The target is a HotDog ACOT-type domain-containing protein from a Lentisphaeria bacterium, and the sequence used may represent one domain of it. Its binding site spans several strands, a largely hydrophobic helical surface and adjoining loops.

Target sequence: MEETLAFEGLSRITSHLVMTGDLGVSGNLFGGKVMAWMDEAAAIYAMWATGSEKVVTRRFSEILFDKPVRNGELLEFYCGRPKTGRTSITFDIVASVRGMVKCQAECTFVAVNPDGSKKEVDWAKSPLA

Starting design, an 85-residue minibinder: SLREEVRREFEEARRIFEEVMEELGESMTEEERERLEVFFQDVEIFYEFFLFFLDSSESTARFFARKFEHYLGLFLRIVRYILNQ

Modelled complex:
Amino acid sequence: MEETLAFEGLSRITSHLVMTGDLGVSGNLFGGKVMAWMDEAAAIYAMWATGSEKVVTRRFSEILFDKPVRNGELLEFYCGRPKTGRTSITFDIVASVRGMVKCQAECTFVAVNPDGSKKEVDWAKSPLA
Amino acid sequence: SLREEVRREFEEARRIFEEVMEELGESMTEEERERLEVFFQDVEIFYEFFLFFLDSSESTARFFARKFEHYLGLFLRIVRYILNQ
């Protein structure tokens, strides 16, 4: 089991059961699928934290795919440890199977108005407050 | 209403989860138990997100209601599988 400190301050956001359609040519979960699921979980966390109905991905840190995920495993995505900005939130995201970290990143999302312009976040009204 | 419809579905899911855990908990495999617990927790998470946005953004609340329905579907499928053992 990986250290519990890797999950400290994180909340589970989504999970995915890995199916045969999710596998790459290696027979392991396709890295592109992991990235798509990671972005989805991160966007959901950012929407909740900022209270914004629309957020956009600004960046992800380096993602290392050196721990394979297998068909039939339940991949869970955890987000937390936020750093707040005027229109943005930066936080950690961890993907794990049965408490073992499979990959992780730091990411930044920006709250936007319906017209795409940056939206100032009222952090006093955030569930983080 | 959407609030009452989603609430009713959540309360039924909770009742099913509690009954399956009580009645079949010892007969489930570790894998079945993990999937059942995780999918129900996902149902709870998206119910809470739905409620959080319901009074401030109907479109965001509906997005979370769709996620809630997705995970509810997964939860009910694993329940059906366990009951057919």

The binder's second helix runs from target Leu74 and Arg12, on the strands, to the helical patch around target Ile44 and Trp48, which its third helix also meets. All structures and outcomes described here are computed predictions, and none has been confirmed by experiment.

## Trial 1: Glu30Phe and Phe39Ile

The Glu30Phe/Phe39Ile variant should bind far less tightly than the starting sequence, which remains the working design. Binder Phe39 rests against target Leu74, whereas the smaller isoleucine only grazes it and nearby Ser15. Binder position 30 loses a marginal contact with target Arg98. Poorer packing at position 39 is a plausible cause, although the substitutions are not tested separately.

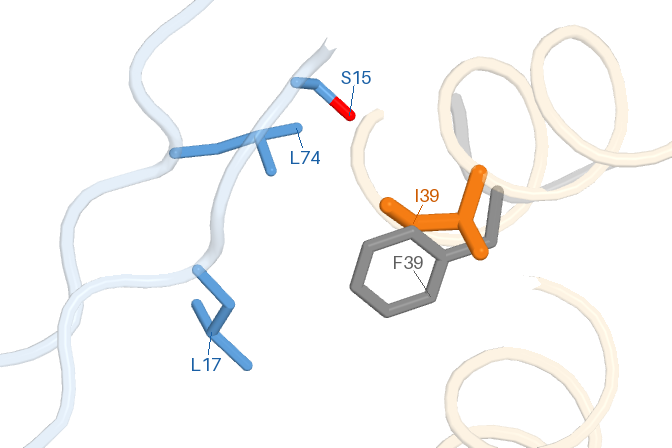
Phe39Ile beside target Ser15, Leu17 and Leu74, with the old side chain gray, the new one orange and target residues blue. Here and below, any dashes link polar atoms that lie close in one sampled model; the text follows the consensus of the predictions, so the two can differ.

## Trial 2: Arg35Lys

With Arg35Lys, the binder is predicted to bind less avidly. Both side chains lie against target Leu17, but only arginine hydrogen-bonds to the backbone of target Gly72. Lysine keeps the charge, so the reach and bonding geometry of the guanidinium group probably matter.

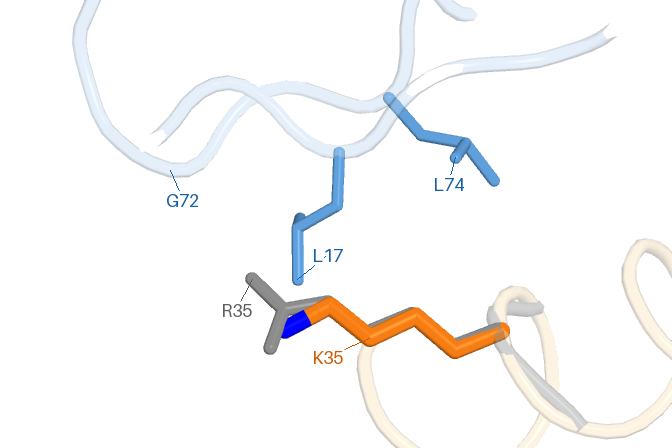
Arg35Lys with target Leu17, Gly72 and Leu74.

## Trial 3: Gln41Glu

If Gln41Glu is introduced, binding is expected to improve. The binder's glutamine hydrogen-bonds to target Arg12, while the similarly sized glutamate keeps the packing and forms a salt bridge. Charge complementarity likely explains the gain, perhaps helped by new contacts elsewhere, such as binder Phe39 with target Leu17. Glu41 enters the working design.

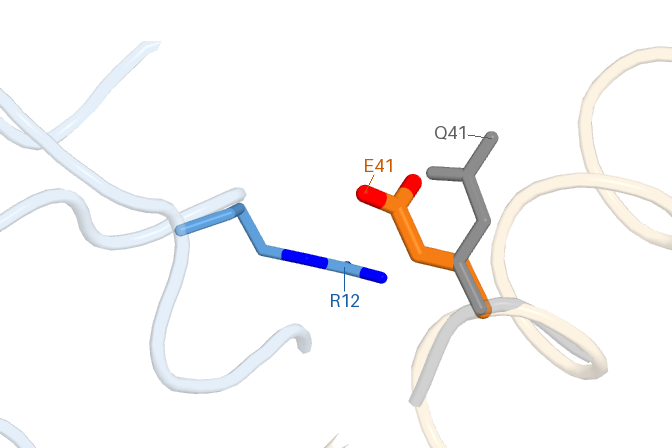
Gln41Glu beside target Arg12.

## Trial 4: Asp42Glu

Asp42Glu yields a binder predicted to grip far less firmly than the working design. The salt bridge to target Arg12 survives, but a hydrogen bond to target Ser15 gives way to packing against neighboring Thr14. The extra methylene seems to misplace a carboxylate that previously served two partners.

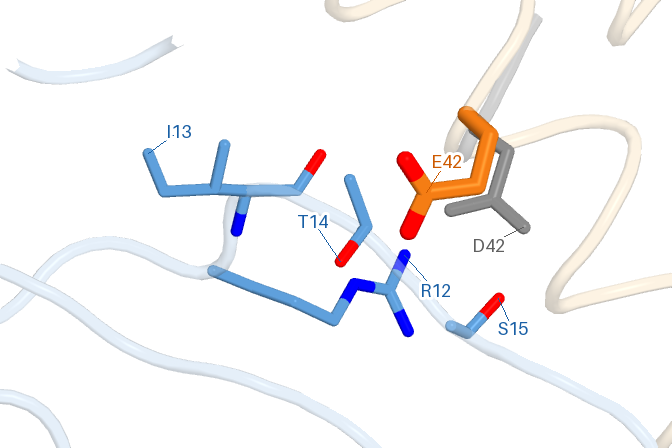
Asp42Glu with target Arg12, Ile13, Thr14 and Ser15.

## Trial 5: Phe63Val and Lys67Gln

The Phe63Val/Lys67Gln variant is expected to bind much less tightly. In the working design's third helix, Phe63 contacts target Met47 and Lys67 pairs with target Glu40. The substitutions remove a ring and a charge, but the variant cannot be placed reliably on the target, so its contacts offer no explanation.

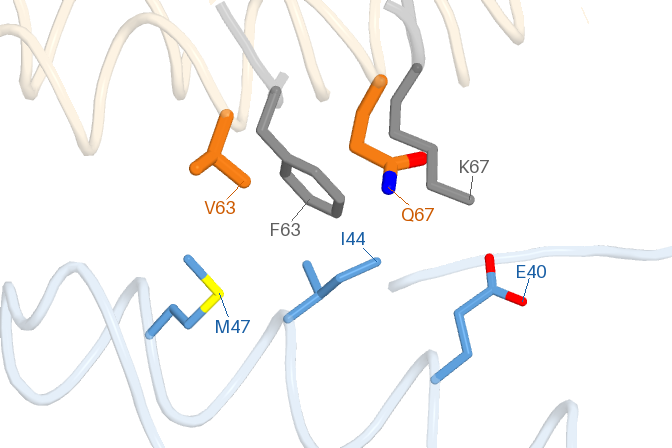
Phe63Val and Lys67Gln with target Glu40, Ile44 and Met47.

## Trial 6: Ile45Arg and Leu74Val

With Ile45Arg and Leu74Val, the modelled binder binds more avidly. Binder Ile45 simply leans on target Arg12, whereas arginine packs against target Arg12 and Ile13 and hydrogen-bonds to the backbone of both. These bonds may outweigh the repulsion between the two arginines. The binder's own residue 74 has no lasting target contact in either form. Both substitutions are carried forward.

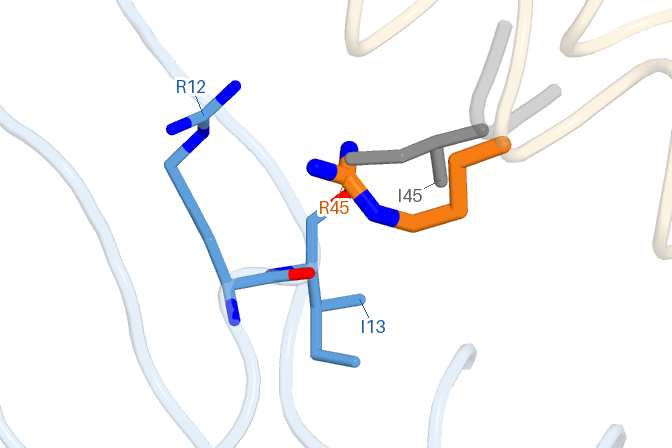
Ile45Arg beside target Arg12 and Ile13.

## Trial 7: Arg45Ile and Phe49Tyr

If Arg45Ile and Phe49Tyr are introduced, the prediction is a large impairment of binding. Isoleucine gives up the backbone hydrogen bonds to target Arg12 and Ile13. Binder Tyr49 meets target Trp48 as phenylalanine does, but brings a hydroxyl toward a hydrophobic patch. Either change could contribute.

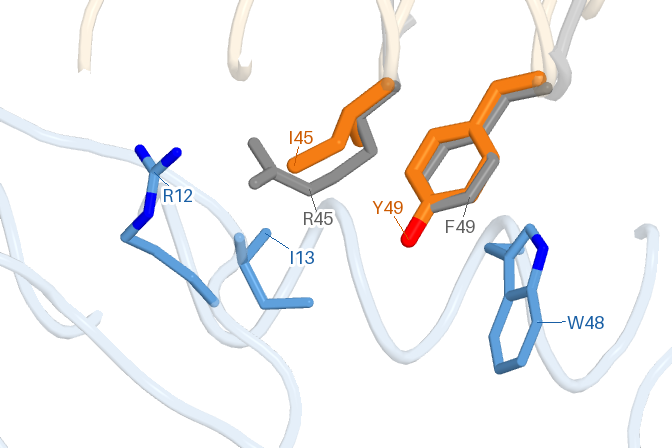
Arg45Ile and Phe49Tyr with target Arg12, Ile13 and Trp48.

## Trial 8: Glu34His

Glu34His yields a binder computed to grip about as firmly as the working design, which stays unchanged. Binder Glu34 packs against target Leu74 and forms a salt bridge with target Arg98, but lies near the like-charged target Glu76. Histidine exchanges all this for a hydrogen bond to that glutamate, so losses and gains may cancel.

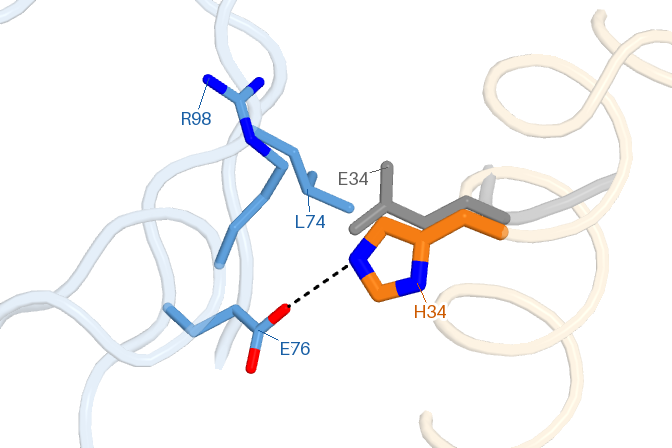
Glu34His with target Leu74, Glu76 and Arg98.

## Trial 9: Arg45Ile

The Arg45Ile variant is predicted to bind less tightly. Isoleucine only brushes target Arg12 and Ile13, and its side chain cannot hydrogen-bond to their backbone. Because binder Val74 remains, this trial isolates the benefit of arginine. It also suggests that Phe49Tyr adds to the larger loss in trial 7.

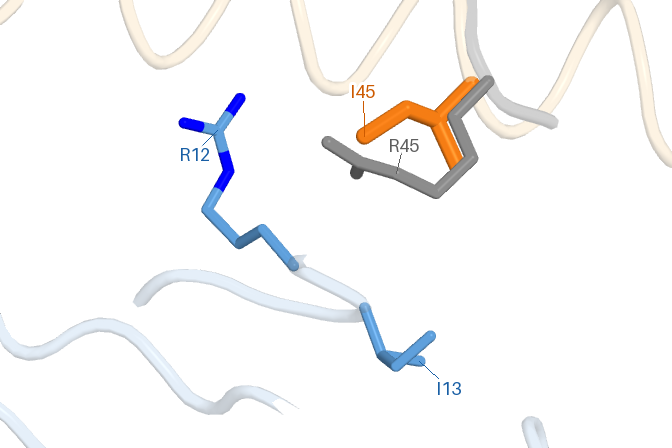
Arg45Ile beside target Arg12 and Ile13.

## Trial 10: Phe53Leu and Phe63Val

With Phe53Leu and Phe63Val, the binder is expected to bind far less avidly. Binder Phe53 covers target Trp48, Gly51 and Pro127, while leucine scarcely reaches the first two. Binder Val63 keeps the contact with target Met47 but loses target Ile44. Together, the smaller side chains probably leave this hydrophobic surface underfilled.

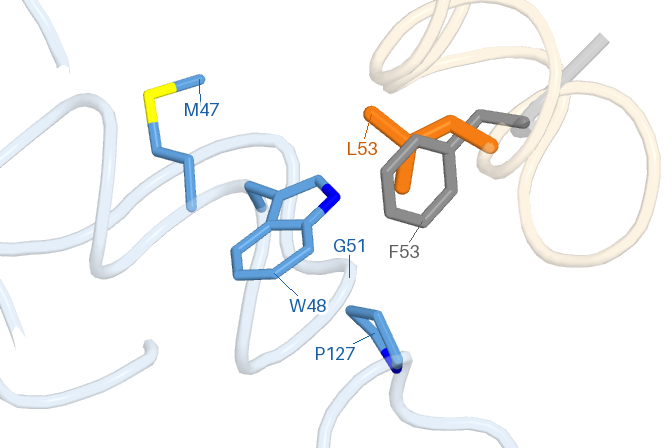
Phe53Leu with target Met47, Trp48, Gly51 and Pro127.

## Trial 11: Tyr71His

If Tyr71His is introduced, predicted binding suffers greatly. From the binder's third helix, Tyr71 lies against target Thr14 and hydrogen-bonds to the backbone of target Ser15. Histidine makes no persistent contact, presumably because it is too short to reach the strand.

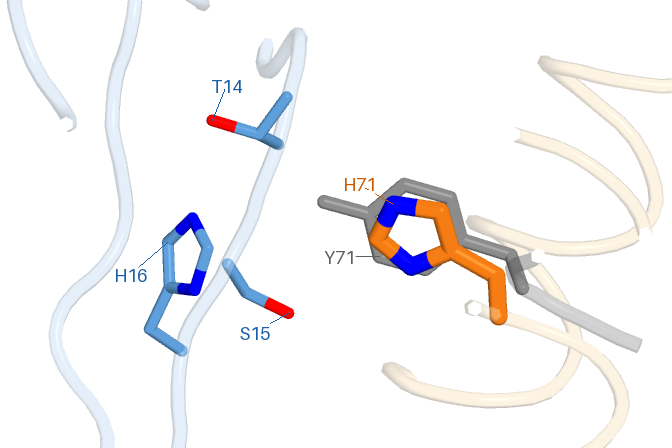
Tyr71His with target Thr14, Ser15 and His16.

## Trial 12: Glu34Asp and Val38Gln

Glu34Asp and Val38Gln yield a binder with a much weaker predicted grip. The shorter aspartate loses touch with target Leu74 and Arg98. Binder residue 38 retains its backbone hydrogen bond to target Arg12, but trades packing against target Leu74 for a hydrogen bond to target Glu76. Uncovering the leucine from both positions may account for the loss.

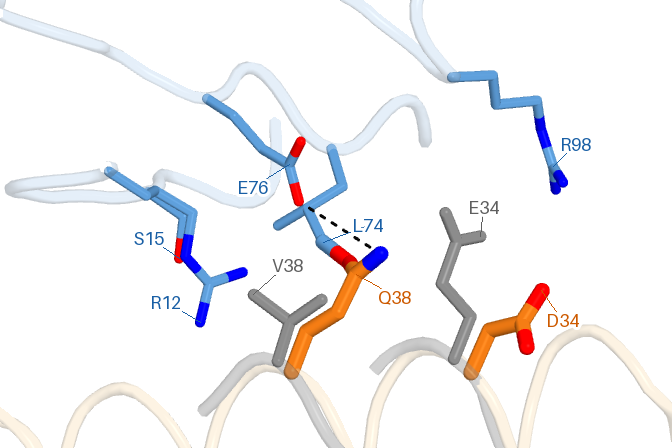
Glu34Asp and Val38Gln with target Arg12, Leu74, Glu76 and Arg98.

## Trial 13: Asp42Tyr

The Asp42Tyr variant should, by prediction, bind far less tightly. Tyrosine lies along target residues 12 to 15 and hydrogen-bonds to the backbone of target Thr14, but sacrifices aspartate's salt bridge to target Arg12 and hydrogen bond to target Ser15. Binder Glu34 also loses its salt bridge. As with Asp42Glu, added packing appears a poor replacement for well-placed polar bonds.

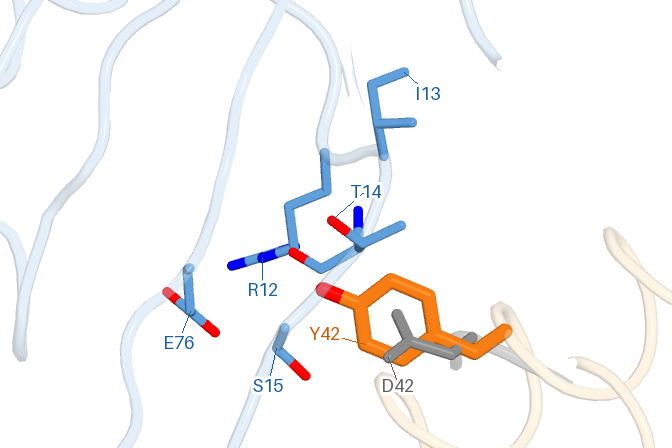
Asp42Tyr with target Arg12, Ile13, Thr14 and Ser15.

## Trial 14: Arg45Val

With Arg45Val, the modelled binder binds much less avidly. Arginine's packing and backbone bonds at target Arg12 and Ile13 disappear. Valine lacks even the glancing contact of isoleucine, which may explain its larger penalty.

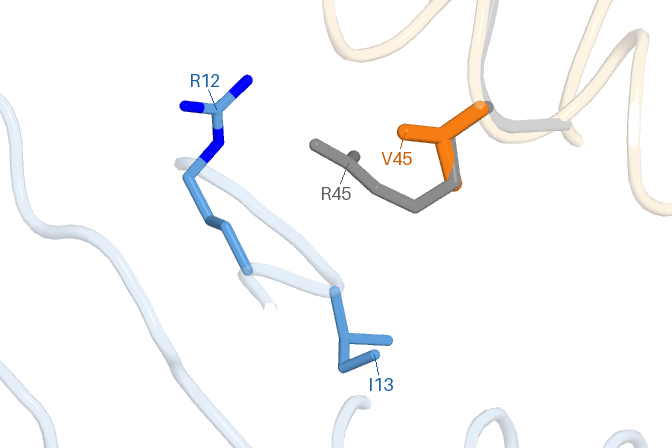
Arg45Val beside target Arg12 and Ile13.

## Trial 15: Glu34Tyr

If Glu34Tyr is introduced, essentially no change in binding is expected. Tyrosine preserves the packing against target Leu74 and Arg98, and replaces the salt bridge with a hydrogen bond to target Glu76. Binder Glu31 now pairs with target Arg98, perhaps compensating. The working design keeps Glu34.

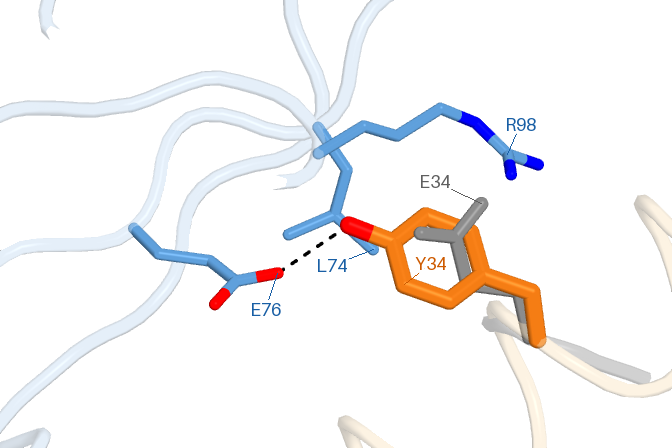
Glu34Tyr with target Leu74, Glu76 and Arg98.

## Trial 16: Thr60Tyr

Thr60Tyr yields a binder predicted to grip less firmly. Binder Thr60 hydrogen-bonds to the backbone of target Gly51, while tyrosine packs and bonds along the target loop from Gly51 to Glu53. These richer contacts do not explain the loss, although the bulky ring may crowd the loop.

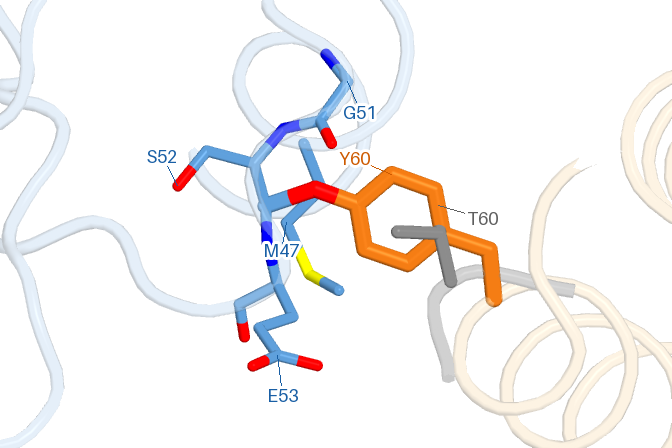
Thr60Tyr with target Met47, Gly51, Ser52 and Glu53.

## Trial 17: Arg45Trp and Lys67Asn

The Arg45Trp/Lys67Asn variant is expected to bind far less tightly. It removes both the arginine that bonds to the target's strand backbone and the lysine that pairs with target Glu40 and touches target Ile44. No reliable arrangement of the complex emerges, and the loss cannot be assigned to either substitution.

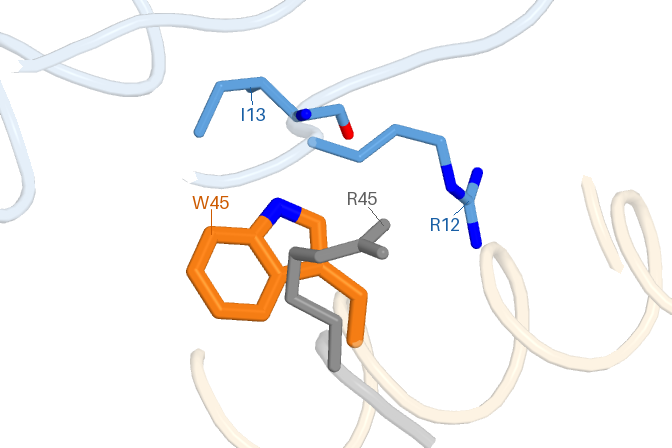
Arg45Trp with target Arg12 and Ile13.

## Trial 18: Thr60Ala

With Thr60Ala, the binder is predicted to bind more avidly. Alanine forgoes the hydrogen bond to target Gly51 and rests against target Glu53. Binder Phe46, Phe49 and Phe52 gain packing, while some third-helix contacts lapse. Taken with Thr60Tyr, this suggests that a small side chain lets the binder settle better beside the loop. Ala60 joins the working design.

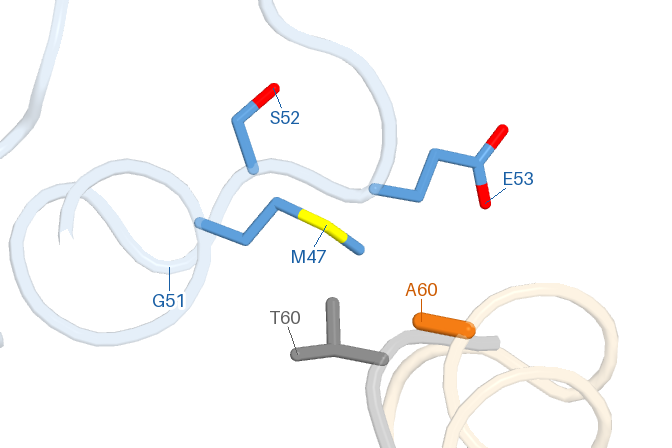
Thr60Ala with target Met47, Gly51, Ser52 and Glu53.

## Trial 19: Glu34His and Tyr81Ala

If Glu34His and Tyr81Ala are introduced, computed binding stays about the same. Histidine again exchanges contacts with target Leu74 and Arg98 for a hydrogen bond to target Glu76. Binder position 81 has no stable target contact before or after. Neither substitution is kept.

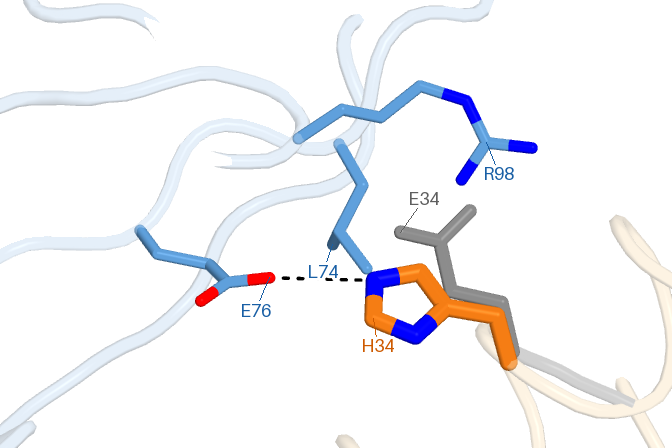
Glu34His beside target Leu74, Glu76 and Arg98.

## The final design and the target's preferences

The best design is that of trial 18. It carries Gln41Glu, Ile45Arg, Thr60Ala and Leu74Val, has a confidently modelled interface, and is predicted to bind far better than the starting design.

Final sequence: SLREEVRREFEEARRIFEEVMEELGESMTEEERERLEVFFEDVERFYEFFLFFLDSSESAARFFARKFEHYLGVFLRIVRYILNQ

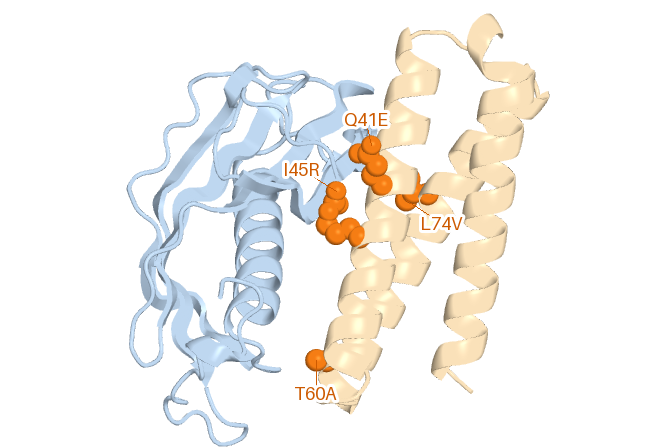
The final complex, with the target pale blue, the binder pale orange and side chains that differ from the start as orange spheres.

Along the target's strands, the predictions favor precisely placed polar groups. Binder Glu41 and Asp42 pair with target Arg12, while binder Arg35, Arg45 and Tyr71 reach the target backbone. Shorter side chains at these last three positions are best avoided, as are larger ones at position 42. Binder position 34 is more permissive, accepting glutamate, histidine or tyrosine.

Elsewhere, the predictions favor keeping binder Val38 and Phe39 against target Leu74, phenylalanines at binder positions 49, 53 and 63 over target Ile44, Met47 and Trp48, and binder Lys67 opposite target Glu40, although this evidence comes from paired substitutions. Beside the target loop from Gly51 to Glu53, they favor a small alanine at binder position 60 over a bulky ring, even one that makes more contacts.